The target is TATA-box-binding protein from the TACK group: MPQTKPIVSIENVVASASVDQRMDLNEITRKFADVEYHPDQFPGLVFRIKSPKTATLIFSSGKMVCTGAKSETMSRKAVKLVVQQLRKGGIKVKRCSCNYSEYCSLN

The starting design is an 89-residue minibinder: SFSIWKLEYVDGNLKDLDEDALNILLGAVSYMDEDGIIEMEFSLTYKNSDGELETAYVEAEYDPDSDEYILDLFAPNGDKARLRAREVQ

Folding the sequences together gives this model.
């Protein structure tokens, strides 16, 4: 029996990036009031932005996974904004290599 | 890198997951896929249809026969959902 009122599927661009360093997720949690980090429940920190509306999972390895964007262009914008916000909040981010936007020529 | 992923509801009576929670599930699946993780368990916080935050337990597993990830969600009240995620070509 179909129950059609809730969201039954989504399709999104997912972007993968790395900052080539360890990330102190506890420091990020102390410096940003609205991030979610519960390492007993999920090893990644969830960093959300409203425009474009996305969630970026940040792992202590430096890996970042951005989800929720509807296009490659918006995914790239979202990752750049997350890195910018981290830096403005006092997190040292040496270098971000987004697989497409940092090193990209199309192979 | 960029990929397009689709996440679909398959079965169960836990049907009030919000878009934000579904996006987190896709992010977790993408993480699994990139790191070669074929099985992972975690907790997911979502906003239910009443606007209240709830936490579900998630079991995610890669199915090599279909090339999909199967996610089973278990709410504290016993409600369940099965979703599947796949990369769209």
């Amino acid at each position: 029996m179909p129950q059609t009122k809730p969201i039954v599927s989504i399709e999104n661009v997912v972007a993968s990036a790395s900052v080539d360093q360890r990330m102190d997720l506890n420091e990020i949690t102390r410096k940003f009031a609205d991030v979610e980090y519960h390492p007993d429940q999920f090893p990644g920190l969830v960093f959300r932005i409203k425009s474009p509306k996305t969630a970026t999972l940040i792992f202590s390895s430096g890996k970042m996974v951005c989800t929720g964007a509807k296009s490659e262009t918006m995914s790239r914008k979202a990752v750049k904004l997350v890195v910018q916000q981290l830096r403005k909040g006092g997190i040292k981010v040496k270098r971000c290599s987004c697989n497409y936007s940092e090193y990209c020529s199309l192979n | 890198s960029f990929s397009i992923w689709k996440l679909e509801y398959v079965d169960g009576n836990l049907k009030d997951l919000d878009e934000d929670a579904l996006n987190i599930l896709l992010g977790a699946v993408s993480y699994m896929d990139e790191d070669g993780i074929i099985e992972m368990e975690f907790s997911l916080t979502y906003k239910n249809s009443d606007g209240e935050l709830e936490t579900a337990y998630v079991e995610a597993e890669y199915d090599p026969d279909s090339d999909e990830y199967i996610l089973d969600l278990f709410a504290p009240n016993g409600d369940k959902a099965r979703l599947r995620a796949r990369e769209v070509q």

The site is mostly a stretch of the target's β-sheet. The binder's first strand runs along its edge, making backbone hydrogen bonds from target V8 to S16. The binder's first helix lies across the sheet's face, meeting hydrophobic target residues such as I10, V46 and F59 and the positively charged R48, K63 and K70. Its second strand meets the target loop at Q41 and F42. All structures and effects on binding here are computed rather than measured, with each outcome reflecting how a structure prediction rates the interface. Each round mutates the best design so far, called the reference.

Round 1 makes L7T in the first strand, where the leucine shares a backbone hydrogen bond with target I10 and rests against it. Predicted affinity decreases sharply. Threonine keeps the backbone bond but loses the packing, and binder L22 and N23 lose contacts too. The longer, nonpolar leucine probably helps seat strand and helix together around target I10.

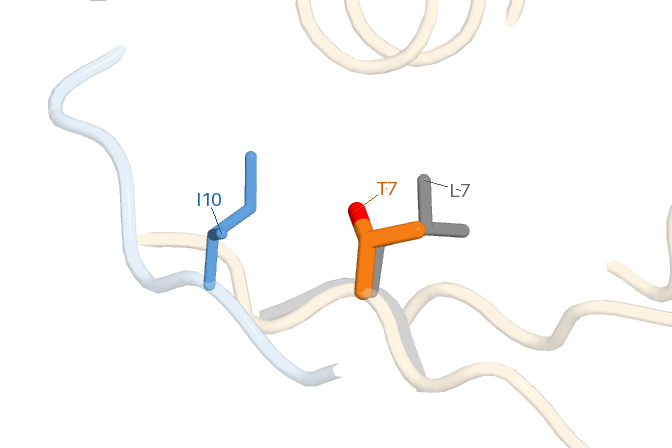
L7T beside target I10, with the old side chain in gray, the new one in orange and target residues in blue. In every panel, a dashed line is a polar contact in that particular model; a bond that most other predictions lack is treated as absent in the text.

Round 2 tries S1E at the tip of that strand, where serine pairs through its backbone with target S16. The modelled interface deteriorates. Glutamate makes the same bond, so the contacts do not explain the result, though its size or charge may be unwelcome.

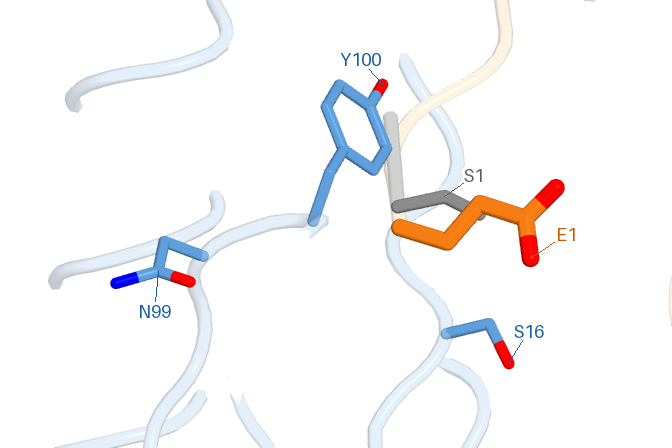
S1E with target S16, N99 and Y100.

Round 3 combines S3H and S43Y. Binder S3 makes a backbone hydrogen bond with target V14, while binder S43, in the second strand, bonds likewise to target Q41 and lies against it. The pair is predicted to improve binding and becomes the reference. Both new residues keep those contacts, and binder E34 now nestles against target S16. The larger side chains may settle the strands better, but neither mutation can be credited alone.

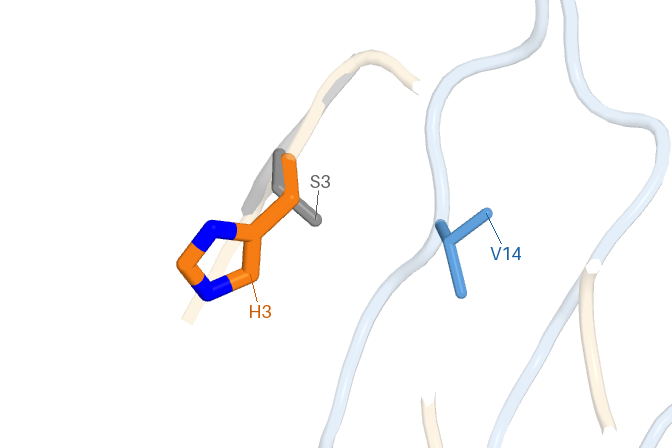
S3H beside target V14.

In round 4, Y9M accompanies I24F. Binder Y9 touches target V8 and pairs with its backbone, and I24, in the helix, sits against target V46. Predicted affinity is essentially unchanged, so the reference stays. Methionine preserves the tyrosine's contacts, and phenylalanine reaches target F42 as well as V46. Binder D20 gains contact with target R48, while binder N23 and S30 lose packing against target G68 and V14, respectively. Gains and losses may cancel.

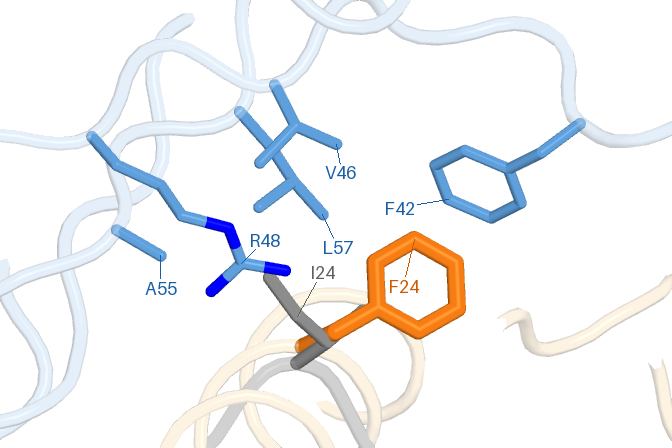
I24F among target F42, V46, R48, A55 and L57.

Round 5 introduces W5S in the middle of the first strand. The tryptophan covers target V14 and makes a backbone hydrogen bond with target N12. This mutation is expected to reduce affinity greatly. The binder can no longer be placed reliably, so there are no new contacts to read. Serine could make the same backbone bond, which suggests that the broad aromatic side chain is what matters.

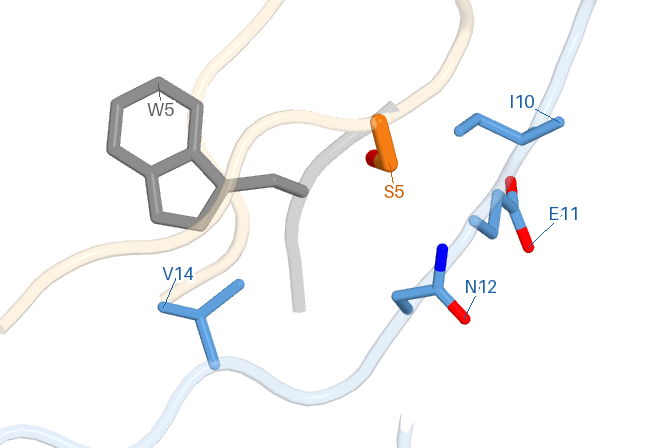
W5S laid onto the reference pose, with target I10, E11, N12 and V14.

Round 6 makes H3W, replacing a histidine whose backbone pairs with target V14. Predicted affinity decreases. Tryptophan keeps that pairing and adds contact with target S16, but binder E34 loses its packing there, and binder F2 loses target S75 and R76. The bulky ring seems to win its contact at its neighbours' expense, a reason always to look beyond the mutated residue.

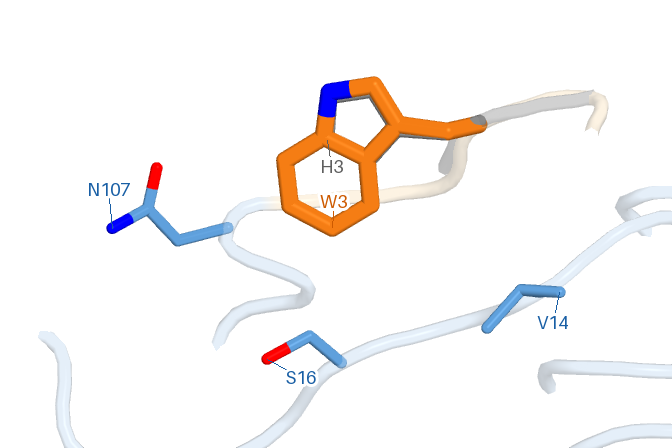
H3W with target V14, S16 and N107.

Round 7 tests F42E in the second strand, where binder F42 leans on a target phenylalanine that happens also to be F42. The change is predicted to impair binding. Glutamate still touches that ring, but a carboxylate is costly to withdraw from water and is probably a poorer partner than another aromatic group.

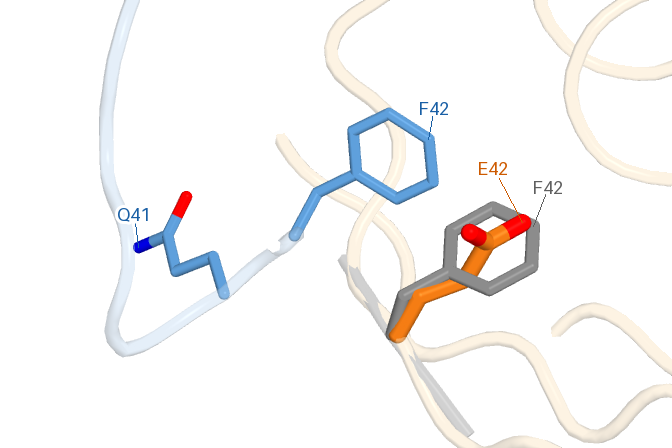
Binder F42E beside target Q41 and F42.

Round 8 pairs D16P, in a loop, with L53E, in the third strand. Neither original residue contacts the target consistently. The modelled interface holds about level, and neither mutation is kept. Proline reaches target V8, glutamate makes no lasting contact, and binder D35 loses its packing against target K63. An added contact need not bring a net gain.

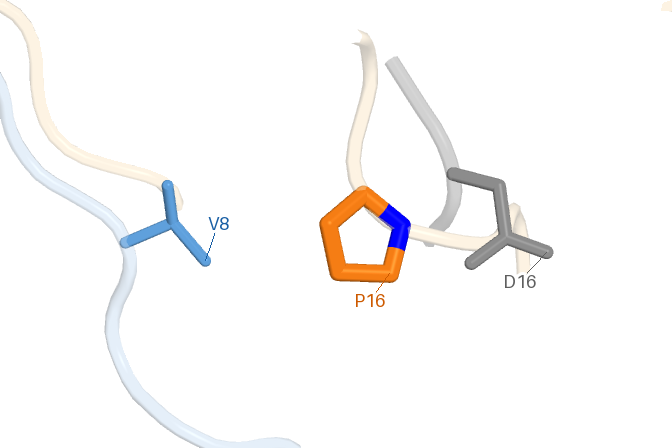
D16P beside target V8.

Round 9 returns to Y9M, now with K80T in the fifth strand. The tyrosine lies against target V8 and bonds to its backbone, while the lysine has no regular target partner. Predicted affinity barely moves, and the reference stands. Methionine again reproduces the tyrosine's contacts, and threonine adds none. Position 9 appears to manage without an aromatic ring.

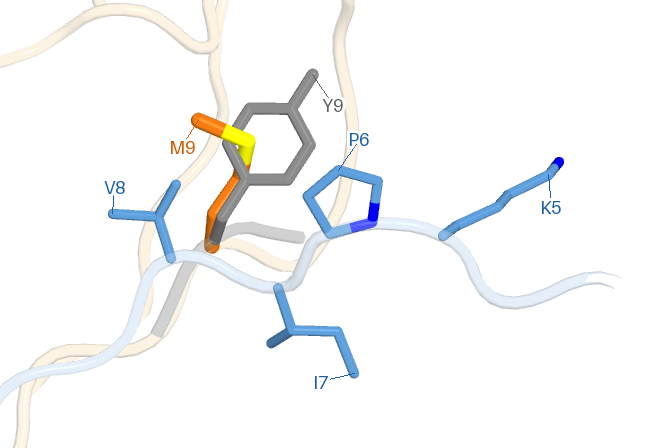
Y9M with target K5, P6, I7 and V8.

Round 10 tries S1H on the serine that pairs with the backbone of target S16. This is expected to reduce affinity. The backbone bond survives, so the contacts again offer no explanation. Since glutamate and histidine differ in charge but are both larger than serine, size is the more plausible shared problem.

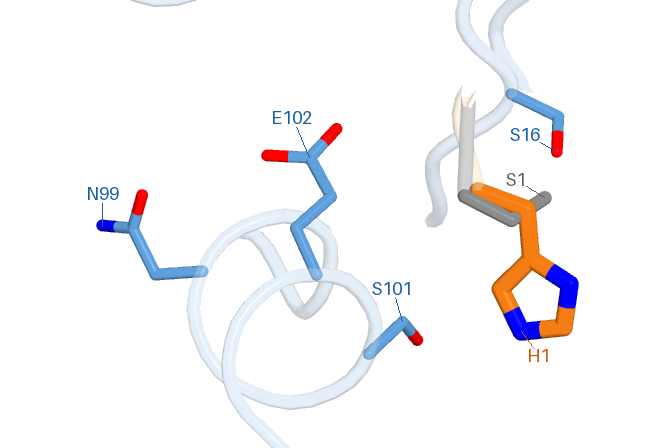
S1H with target S16, N99, S101 and E102.

Round 11 makes L22N in the helix, where leucine presses against target I10. The modelled interface deteriorates severely, and no dependable binding arrangement emerges. Asparagine is close to leucine in size but polar, so the likely cost is an amide placed where the target offers a hydrophobic surface.

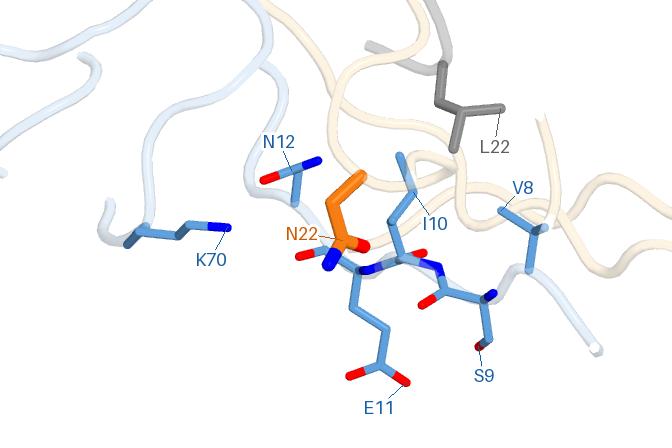
L22N laid onto the reference pose, with target V8 through N12 and K70.

Round 12 shortens a helix side chain with I24V, where the isoleucine contacts target V46. Predicted affinity decreases. Valine loses that contact and only grazes target R48, L57 and T67, and binder S30 comes away from target V14. Given that phenylalanine is tolerated in round 4, this position probably needs enough length to reach the sheet.

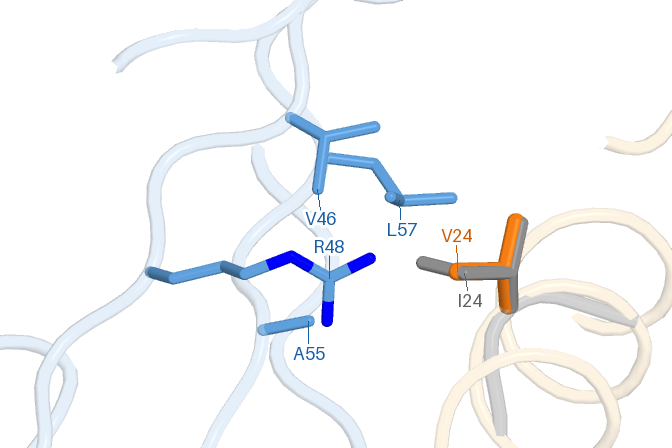
I24V among target V46, R48, A55 and L57.

Round 13 combines D20V and D35H, near opposite ends of the helix. In the current reference, binder D20 forms a salt bridge with target K53, though its partner in the starting design is R48. Binder D35 lies against target K63 and forms a salt bridge with it. Together the mutations are predicted to impair binding severely, leaving the binder's placement uncertain. Losing negative charges opposite basic residues is the likely cause, although the share due to each mutation is unknown.

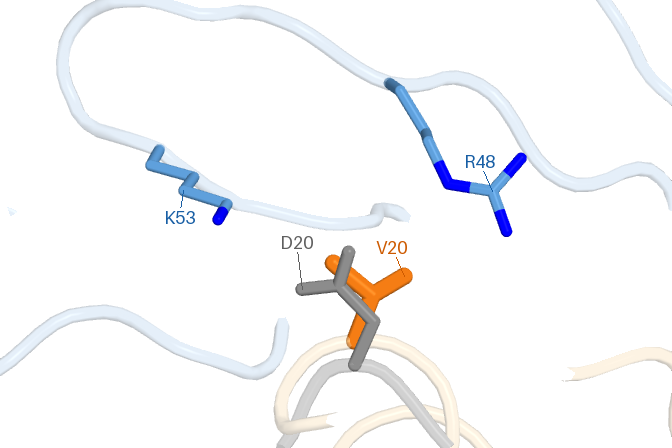
D20V with target R48 and K53.

Round 14 changes neighbours in the first strand with H3M and I4V. The histidine pairs with the backbone of target V14, and the isoleucine only brushes target E11, N12 and V13. No appreciable change in affinity is expected, so the reference is retained. The new residues make the same contacts, although binder M40 loses touch with target F42. Histidine does not appear to be uniquely suited to position 3.

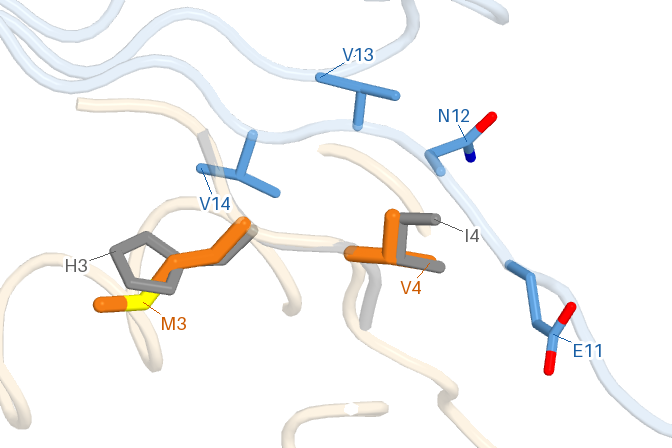
H3M and I4V along target E11, N12, V13 and V14.

Round 15 brings L22D together with S66T. Binder L22 rests on target I10, whereas S66 sits in a loop without a stable target contact. Predicted affinity decreases steeply, and the complex cannot be modelled with confidence. Neither mutation is isolated here, but round 11 points to position 22, where a charge would presumably suit target I10 no better than an amide.

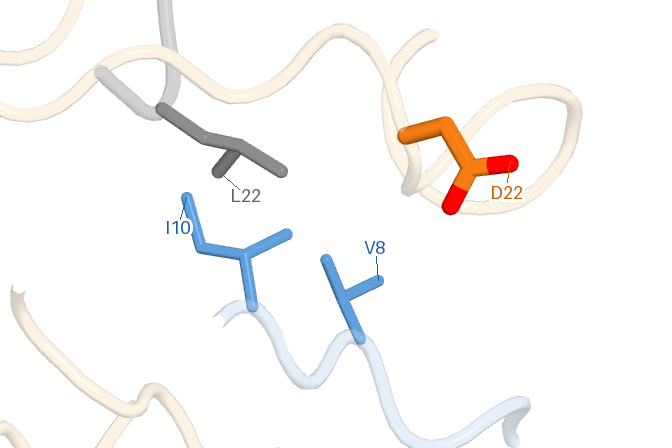
L22D laid onto the reference pose, with target V8 and I10.

Round 16 tests E19G near the start of the helix, where glutamate forms a salt bridge with target K70. The modelled interface deteriorates drastically, with no trustworthy placement to inspect. Glycine removes the charge and also tends to destabilize helices, so either effect, or both, could be responsible.

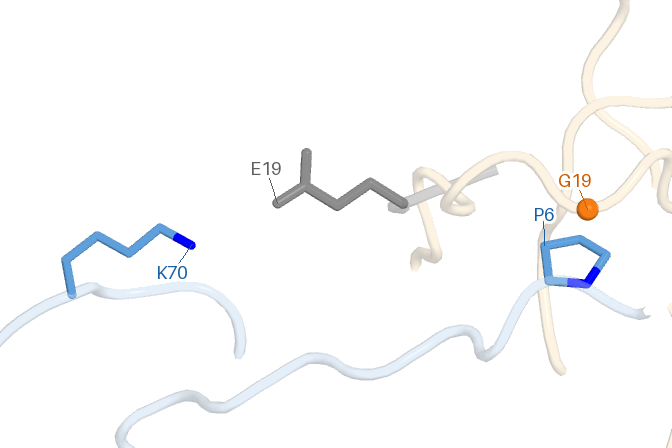
E19G laid onto the reference pose, with target P6 and K70.

Round 17 joins S1H to W5Q. The serine and tryptophan pair with the backbones of target S16 and N12, respectively, and the tryptophan also covers target V14. The combination is expected to reduce affinity greatly, and the binder's position is unresolved. S1H alone does less harm in round 10, so loss of the tryptophan ring probably accounts for much of this, in line with round 5.

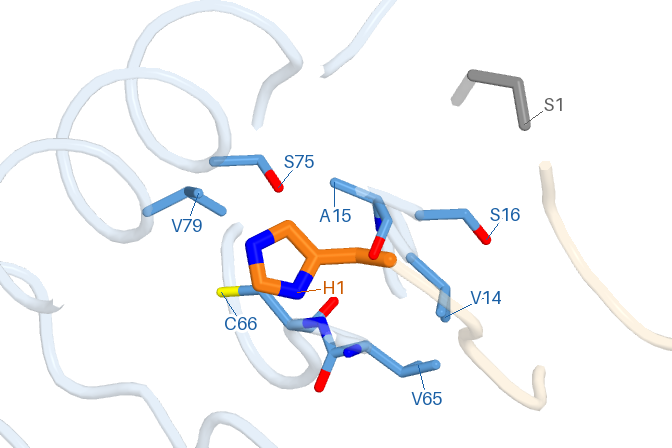
S1H laid onto the reference pose, with target residues including V14, A15 and S16.

Round 18 makes A28V in the helix, where alanine's methyl group meets target F42. Predicted affinity increases, and this variant becomes the reference. Valine contacts the same ring, while binder E34 loses its hydrogen bond to target S16. The larger nonpolar side chain probably fills the space beside the ring more fully, outweighing that loss.

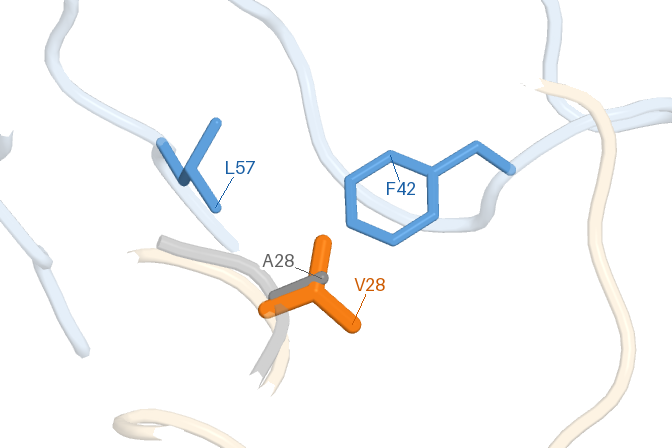
A28V with target F42 and L57.

Round 19 tries E34D toward the end of the helix, where glutamate lies against target S16. The modelled interface rates about the same, and the mutation is not kept. Aspartate hydrogen-bonds to target S16 and forms a salt bridge with target K63, but binder D35 loses its own bridge to that lysine. The charge pairing seems simply to move between neighbours.

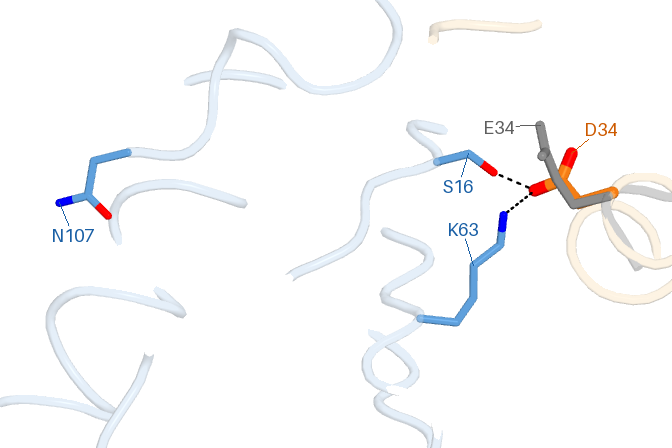
E34D with target S16, K63 and N107.

The best design overall comes from round 18 and carries S3H, A28V and S43Y. Its interface is confidently modelled, and it is predicted to bind better than the starting design.

Its sequence is: SFHIWKLEYVDGNLKDLDEDALNILLGVVSYMDEDGIIEMEFYLTYKNSDGELETAYVEAEYDPDSDEYILDLFAPNGDKARLRAREVQ

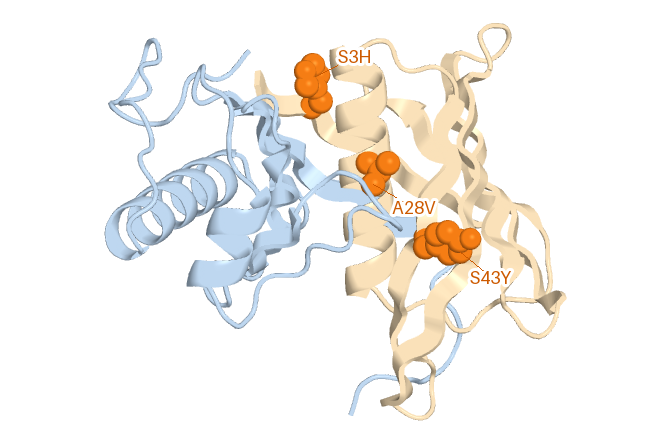
The whole final complex, with the target in pale blue, the binder in pale orange and the side chains from S3H, A28V and S43Y as orange spheres.

Against this target, the predictions favor a binder strand paired along target V8 to S16 and supported by substantial hydrophobic side chains: binder W5 over target V14, and binder L7 and L22 around target I10. They also favor a nonpolar residue at binder position 24 long enough to reach target V46, and binder V28 and F42 against target F42. Acidic helix residues are preferred opposite the target's basic ones, with binder E19 facing target K70 and binder D20 and D35, tested only together, facing target R48 or K53 and K63. Binder H3 and Y43 are favored as a pair, while methionine at position 3 or 9, valine at 4 and aspartate at 34 appear tolerated.

The predictions argue against polar replacements at binder positions 5, 7, 22 and 42, stripping away those acidic helix residues, shortening position 24, enlarging position 1, and putting a side chain as bulky as tryptophan at position 3.